# Fitting an antibody to a Methanosarcina protease

A lone tryptophan sits on a strand of our target, a subtilisin-like serine protease from Methanosarcina, in a site that mixes aliphatic side chains with polar loops. The sequence shown may be just one domain of the protein.

Target: MAKSVIVELRAPANFSMQEALDSDVAKLPGFKIDPECGPVPVSPSKETVKNLEIENEKVFLIRGTVEEEKEEELKRLPDVLKVWNDTQIEPF

Our binder is an antibody Fv, the paired variable domains of a heavy chain (HC) and a light chain (LC).

Starting design: VH: QITLKESGPTLVKPTQTLTLTCTFSGFPFNNDDVSISWIRQPPGKALEWLASIWSDDTKLNNPSLKSRLTVTKDTSKNQVVLTMTNMDPVDTATYYCARFEFEVDSGSDDEIWGQGTLVTVSS VL: DIQMTQSPSSLSTSVGDRVTITCRASQDIRNWFAWYQQKPGKAPKLLIYAADKLESGVASRFSGSGSGTDFTFTISSLQPEDVATYFCQQNLFVRMTFGQGTKLEIK

Every structure and outcome here is a computational prediction, and none comes from an assay. Binder residues carry HC or LC, while unprefixed residues belong to the target. Numbering runs sequentially along each chain, without a standard antibody scheme. Each trial mutates the best design so far, the incumbent, and is judged against it.

## 1. HC E103Q

Is HC E103Q worth making? Probably not; binding is predicted to fall. The glutamate, in CDR-H3, only grazes S43 and K46. Glutamine keeps its shape and removes its charge, but the variant cannot be placed reliably on the target, so no new contacts explain the loss.

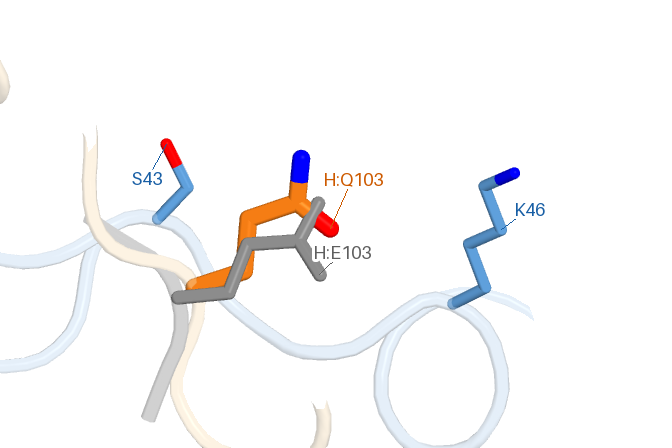
HC E103Q, with the old side chain in gray, the new one in orange, and target residues S43 and K46 in blue. Dashes in these pictures mark polar contacts in a single prediction; the text follows the consensus of the predictions, so the two can differ.

## 2. HC D105F

Would HC D105F hurt how the binder sticks? Yes, it is predicted to hurt. This CDR-H3 aspartate lies against S45 and hydrogen-bonds to it. A phenyl ring cannot make that bond and needs more room. Either could matter, though the variant's pose is too uncertain to tell.

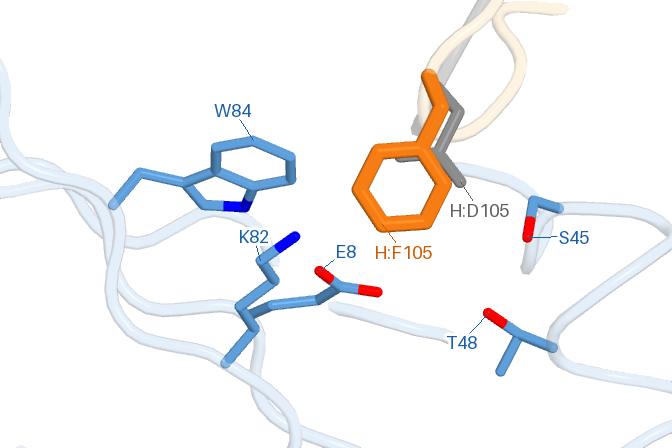
HC D105F laid onto the earlier design's pose, with E8, S45 and W84.

## 3. HC D33T

Would you expect HC D33T to help the binder engage? Yes, the prediction is that it helps. At this CDR-H1 position, aspartate touches V42 and S43 and hydrogen-bonds to the latter. Threonine keeps the V42 contact and the bond, while HC E101 gains a hydrogen bond to S43 and HC E103 settles against the same serine.

Threonine plausibly suits this boundary by offering a methyl group to the valine and a hydroxyl to the serine. This design becomes the incumbent.

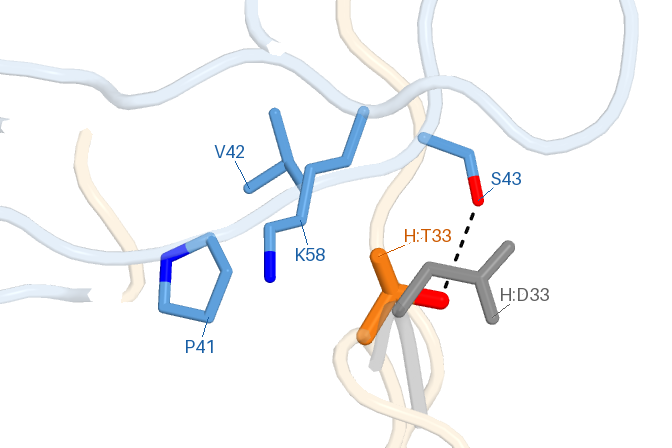
HC D33T with P41, V42, S43 and K58.

## 4. LC F93H

Is the binder improved by LC F93H? It appears not; predicted binding is about the same. The CDR-L3 phenylalanine lies among I6, C37, V40, L61 and R63. Histidine retains all but V40 and adds a hydrogen bond to the L61 backbone, while HC E103 loses its S43 contact. The new bond may offset the lost packing. The incumbent keeps phenylalanine.

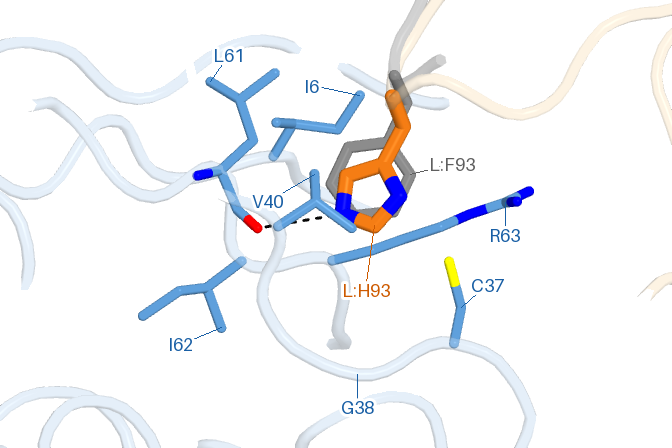
LC F93H among I6, C37, V40, L61 and R63.

## 5. LC W32V

Is LC W32V bad news for binding? Neither good nor bad, by the prediction. The CDR-L1 tryptophan rests on L61, whereas the smaller valine finds no lasting contact. Elsewhere, LC I2 meets Q88, LC Q27 hydrogen-bonds to T87, and LC F93 trades R63 for W84. These adjustments may compensate for the missing ring, but the mutation is not kept.

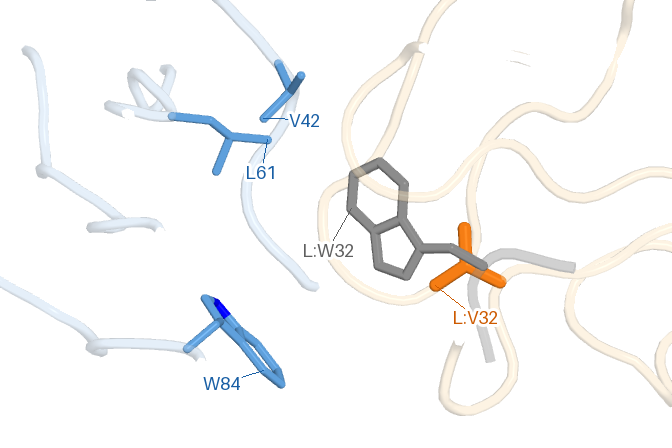
LC W32V with V42, L61 and W84.

## 6. HC D32M

Does HC D32M sacrifice binding strength? No, computed strength is roughly preserved. The CDR-H1 aspartate lies against K58 and forms a salt bridge with it. Methionine gives up the charge pair but still touches K58 and also reaches N14. The bridge seems replaceable by packing, though with no gain, so aspartate stays.

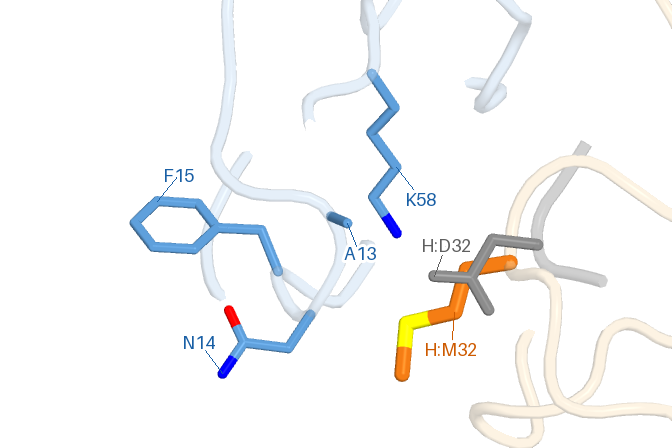
HC D32M with N14 and K58.

## 7. HC E101I

Is HC E101I worth a try? Not for binding; little change is expected. The CDR-H3 glutamate hydrogen-bonds to S43, which isoleucine merely brushes. That bond apparently adds little overall, perhaps because a carboxylate must shed favorable contacts with water to make it. The incumbent stands.

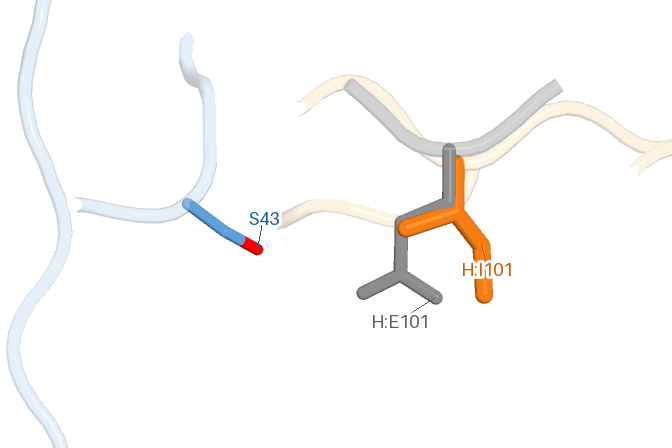
HC E101I with S43.

## 8. HC T33F, LC Q27K and LC R95L

Would HC T33F, LC Q27K and LC R95L together loosen the binder's hold? No, they are predicted to have no real effect. HC F33 touches V42, S43 and K58 but lacks threonine's hydrogen bond, and S43 also loses its contacts with HC E101 and HC E103. In CDR-L1, LC K27 meets Q88 as glutamine does.

In CDR-L3, LC R95L removes a positive charge close to R63, leaving only a glancing contact. Relief of repulsion might balance the lost bonds, but we cannot separate the effects. None is carried forward.

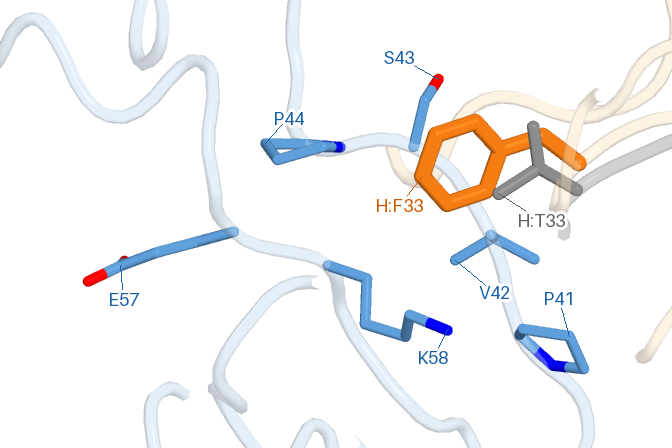
HC T33F with V42, S43 and K58.

## 9. HC D105N, LC Q27F and LC V94A

Would you expect HC D105N, LC Q27F and LC V94A to help? No, together they are expected to hinder engagement. HC N105 only skims S45, where aspartate sits snugly. LC F27 extends the Q88 contact to D86 and T87, and LC position 94, in CDR-L3, hardly reaches V40 with either residue.

S43 gains a backbone hydrogen bond from HC F102 and loses its bond with HC E101. The looser S45 contact is one suspect, without proof. The incumbent remains.

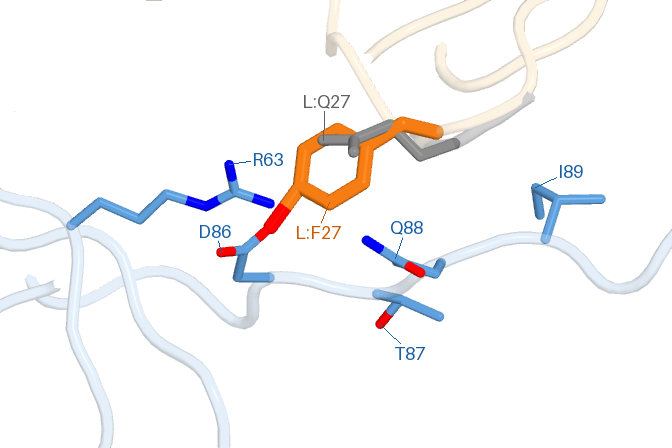
LC Q27F with D86, T87 and Q88, the old binder laid onto the new pose.

## 10. HC N31T, HC E103T and HC S106L

Is the binder improved by HC N31T, HC E103T and HC S106L? It appears so; predicted binding rises. In the incumbent, HC E103 touches S43 and S45 and hydrogen-bonds to the K46 backbone, while threonine keeps only S43. HC positions 31, in CDR-H1, and 106, in CDR-H3, make no persistent contact before or after.

The contacts do not explain the gain, and this trial alone cannot assign credit. All three mutations enter the new incumbent.

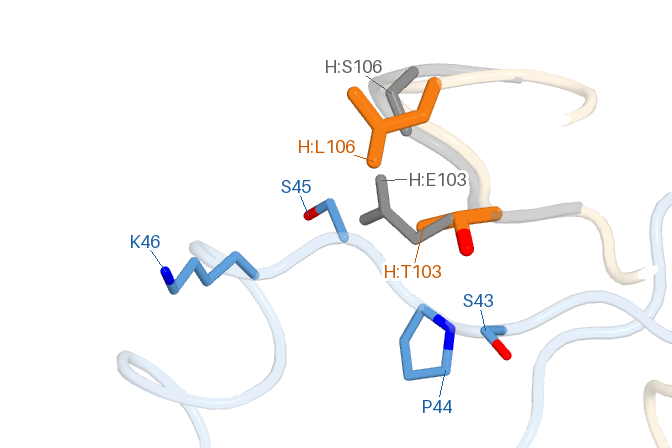
HC E103T and HC S106L with S43, P44, S45 and K46.

## 11. HC F102I

Might HC F102I be bad news? Yes, very bad news: the predicted loss is large. This CDR-H3 phenylalanine leans on V42 while its backbone hydrogen-bonds to that of S43. With isoleucine, no dependable pose emerges. Hydrophobicity alone seems insufficient, and the flat ring, which we keep, may help seat the loop in a way that a beta-branched side chain cannot.

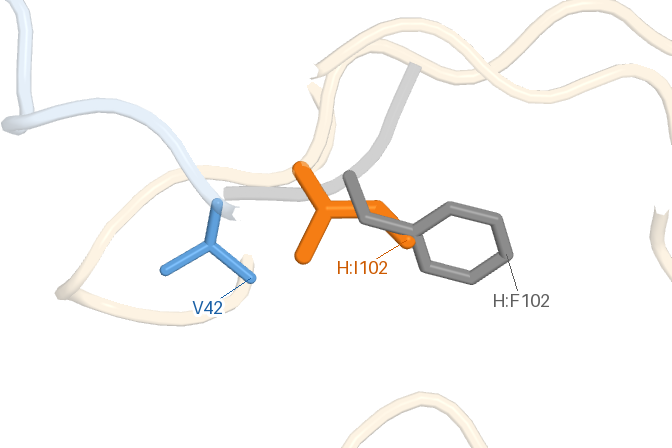
HC F102I with V42.

## 12. LC F93N

Does LC F93N cost binding strength? Yes, modelled strength drops. Phenylalanine now spans I6, C37, G38, V40, L61, I62 and R63. Asparagine reaches only I6, and LC W32 loses touch with W84.

Recall that histidine, also polar, is tolerated here. The likely need is a ring broad enough to cover this largely nonpolar patch. Phenylalanine stays.

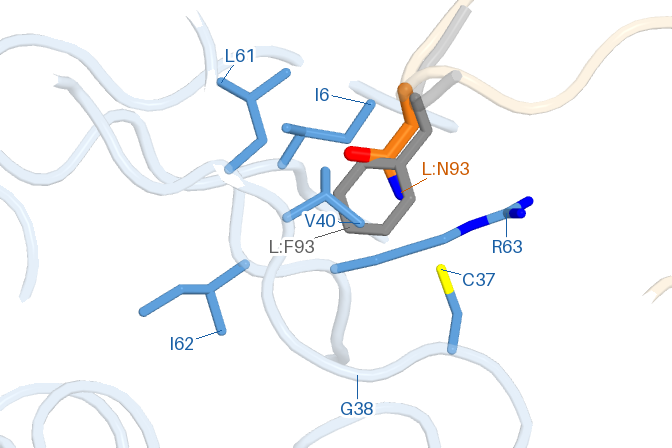
LC F93N among I6, C37, V40, L61, I62 and R63.

## 13. HC T103E

Is it worth restoring glutamate with HC T103E? Probably not; weaker binding is predicted. Both residues touch S43, and HC T33 even gains contact with P41, so the contacts offer no clear cause.

The reversal does isolate threonine as useful in this background, and it stays. Since neutral glutamine fares worse than glutamate in trial 1, threonine's compact, branched shape may matter more than its lack of charge.

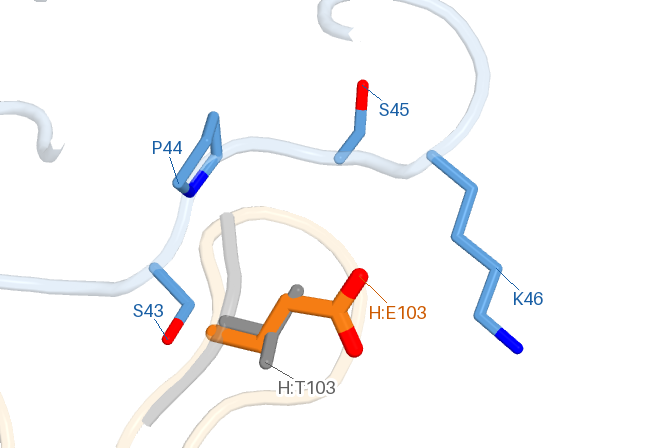
HC T103E with S43, P44, S45 and K46.

## 14. HC D105E

Would HC D105E hurt the binder's grip? Yes, it is predicted to. Glutamate keeps aspartate's S45 contact, reaches K46 and hydrogen-bonds to its backbone. Meanwhile, LC W32 loses W84, and LC R95 is no longer close to R63.

The charge is unchanged, so the extra methylene may disturb the wider fit. New local contacts need not make a better design, and aspartate is retained.

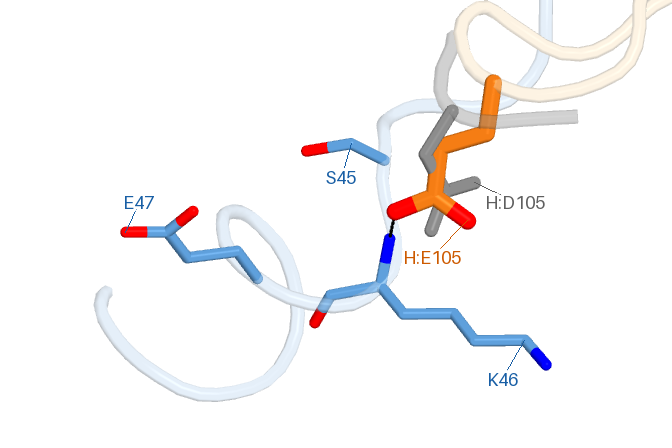
HC D105E with S45, K46 and E47.

## 15. HC T58N, HC F102T and LC R30L

Should HC T58N, HC F102T and LC R30L help engagement? No, they are predicted to hinder it severely. In CDR-H2, HC T58N exchanges contact with M17 for a hydrogen bond to the P39 backbone. HC T102 keeps phenylalanine's V42 and S43 interactions and adds a bond to the P41 backbone. In CDR-L1, LC L30 meets W84 as arginine does.

The binder shifts, parting HC W54 from P41, HC V104 from E8 and LC Q27 from Q88, although other residues gain contact with P41 and W84. Trial 11 makes the loss of the HC F102 ring a reasonable suspect, but it is not isolated here. We keep the incumbent.

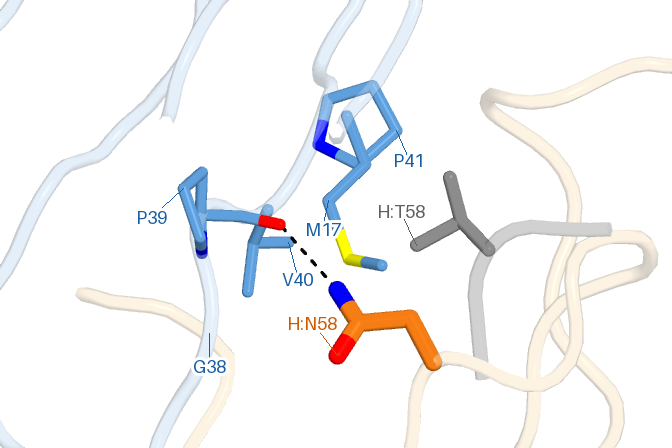
HC T58N with M17, P39, V40 and P41.

## 16. LC W32Y, LC L92S and LC R95K

Do LC W32Y, LC L92S and LC R95K improve the binder? It appears not; predicted binding worsens greatly. LC Y32 loses tryptophan's hold on L61 and W84. In CDR-L3, LC S92 gives up leucine's I6 contact and only grazes R63, while LC K95 leaves the vicinity of R63 and brushes C37.

LC F93 gains a backbone hydrogen bond to R63 but loses C37, V40 and I62. Eroded nonpolar packing across the light chain is a plausible cause, and the whole set is dropped.

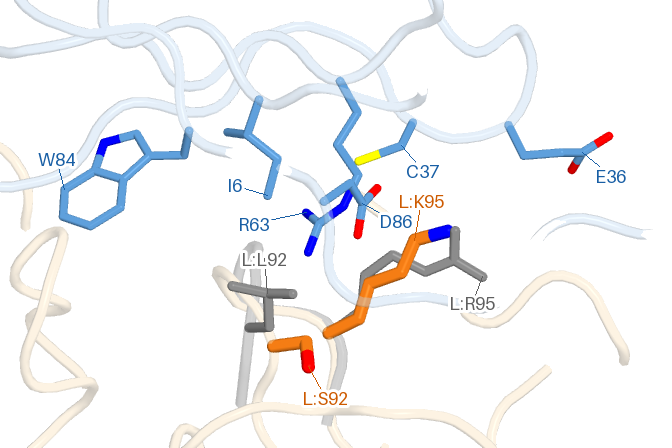
LC R95K and LC L92S with I6, C37 and R63.

## 17. LC R30Y

Is LC R30Y bad news for the binder? No, the prediction brings good news. Tyrosine lies against W84, as arginine does, and adds a hydrogen bond to the N85 backbone. An aromatic ring tipped with a hydroxyl seems well suited to a tryptophan beside an accessible peptide group.

Elsewhere, HC W54 bonds to the P41 backbone, HC T58 meets V40, and LC D1 makes a backbone hydrogen bond to Q88, while LC W32 lets go of L61 and W84. The gain may therefore be partly indirect. This design becomes the incumbent.

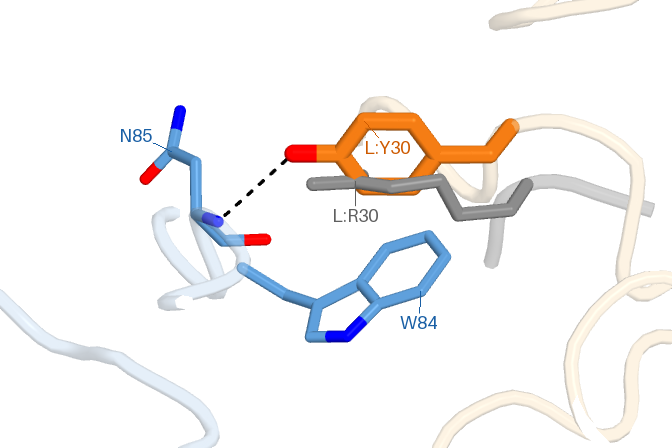
LC R30Y with W84 and N85.

## 18. HC T33L, HC W54I and HC D105V

Do HC T33L, HC W54I and HC D105V sacrifice strength? Yes, a great deal of predicted strength is lost. HC L33 keeps V42 and adds P41 and K58, but has no hydroxyl and bonds to S43 through backbone. In CDR-H2, HC I54 still touches P41 but loses tryptophan's V40 contact and its bond to the P41 backbone. HC V105 falls away from S45.

The binder repositions: the K58 salt bridge passes from HC D32 to HC D56, and HC T58 leaves V40. Removing hydrogen-bonding side chains all along this stretch may be responsible, though no single mutation can be blamed. None is kept.

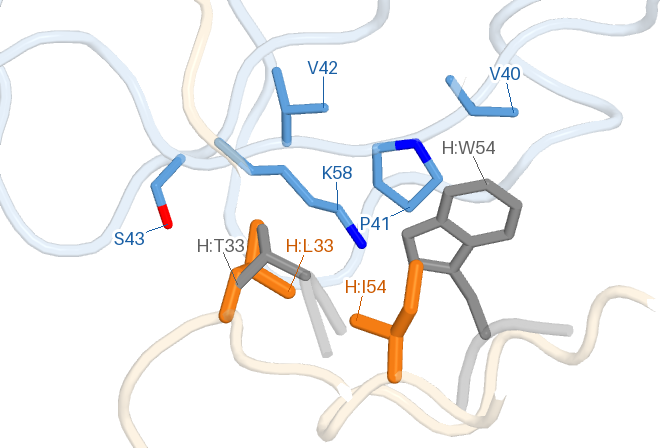
HC T33L and HC W54I with V40, P41, V42, S43 and K58.

## What the target asks of a binder

The best design comes from trial 17 and carries HC N31T, HC D33T, HC E103T, HC S106L and LC R30Y. Its predicted binding is far better than that of the starting design, with moderate confidence in the modelled interface.

Final design: VH: QITLKESGPTLVKPTQTLTLTCTFSGFPFNTDTVSISWIRQPPGKALEWLASIWSDDTKLNNPSLKSRLTVTKDTSKNQVVLTMTNMDPVDTATYYCARFEFTVDLGSDDEIWGQGTLVTVSS VL: DIQMTQSPSSLSTSVGDRVTITCRASQDIYNWFAWYQQKPGKAPKLLIYAADKLESGVASRFSGSGSGTDFTFTISSLQPEDVATYFCQQNLFVRMTFGQGTKLEIK

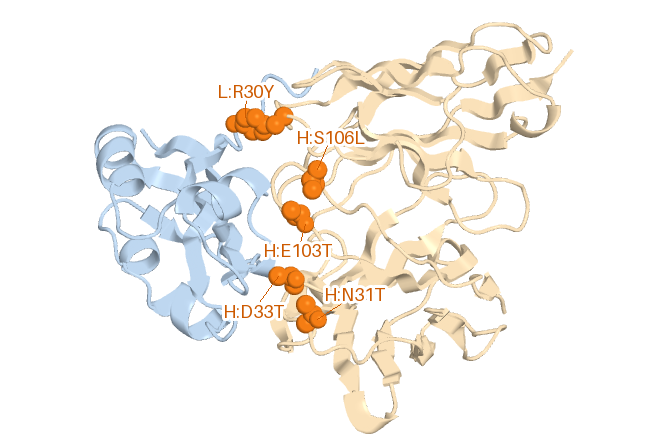
The final complex, with the target in pale blue, the binder in pale orange, and side chains that differ from the start as orange spheres.

Along V40 to S45, the predictions favor aromatic packing combined with compact polar side chains. HC W54 covers V40 and P41, HC F102 rests on V42, and the backbones of HC F102 and HC V104 pair with that of S43. Threonine is preferred at HC positions 33 and 103, and aspartate at HC position 105, beside S45.

On the light chain, they favor a ring at position 93 over the patch around I6 and L61, with LC L92 alongside, and tyrosine at position 30 for W84 and the N85 backbone. The charges of HC D32 and HC E101 each look negotiable.

The predictions argue against replacing the HC F102 ring with a branched side chain, enlarging HC D105, putting glutamate or glutamine at HC position 103, or shrinking LC F93 to a small amide. They also discourage stripping several packing or hydrogen-bonding groups at once.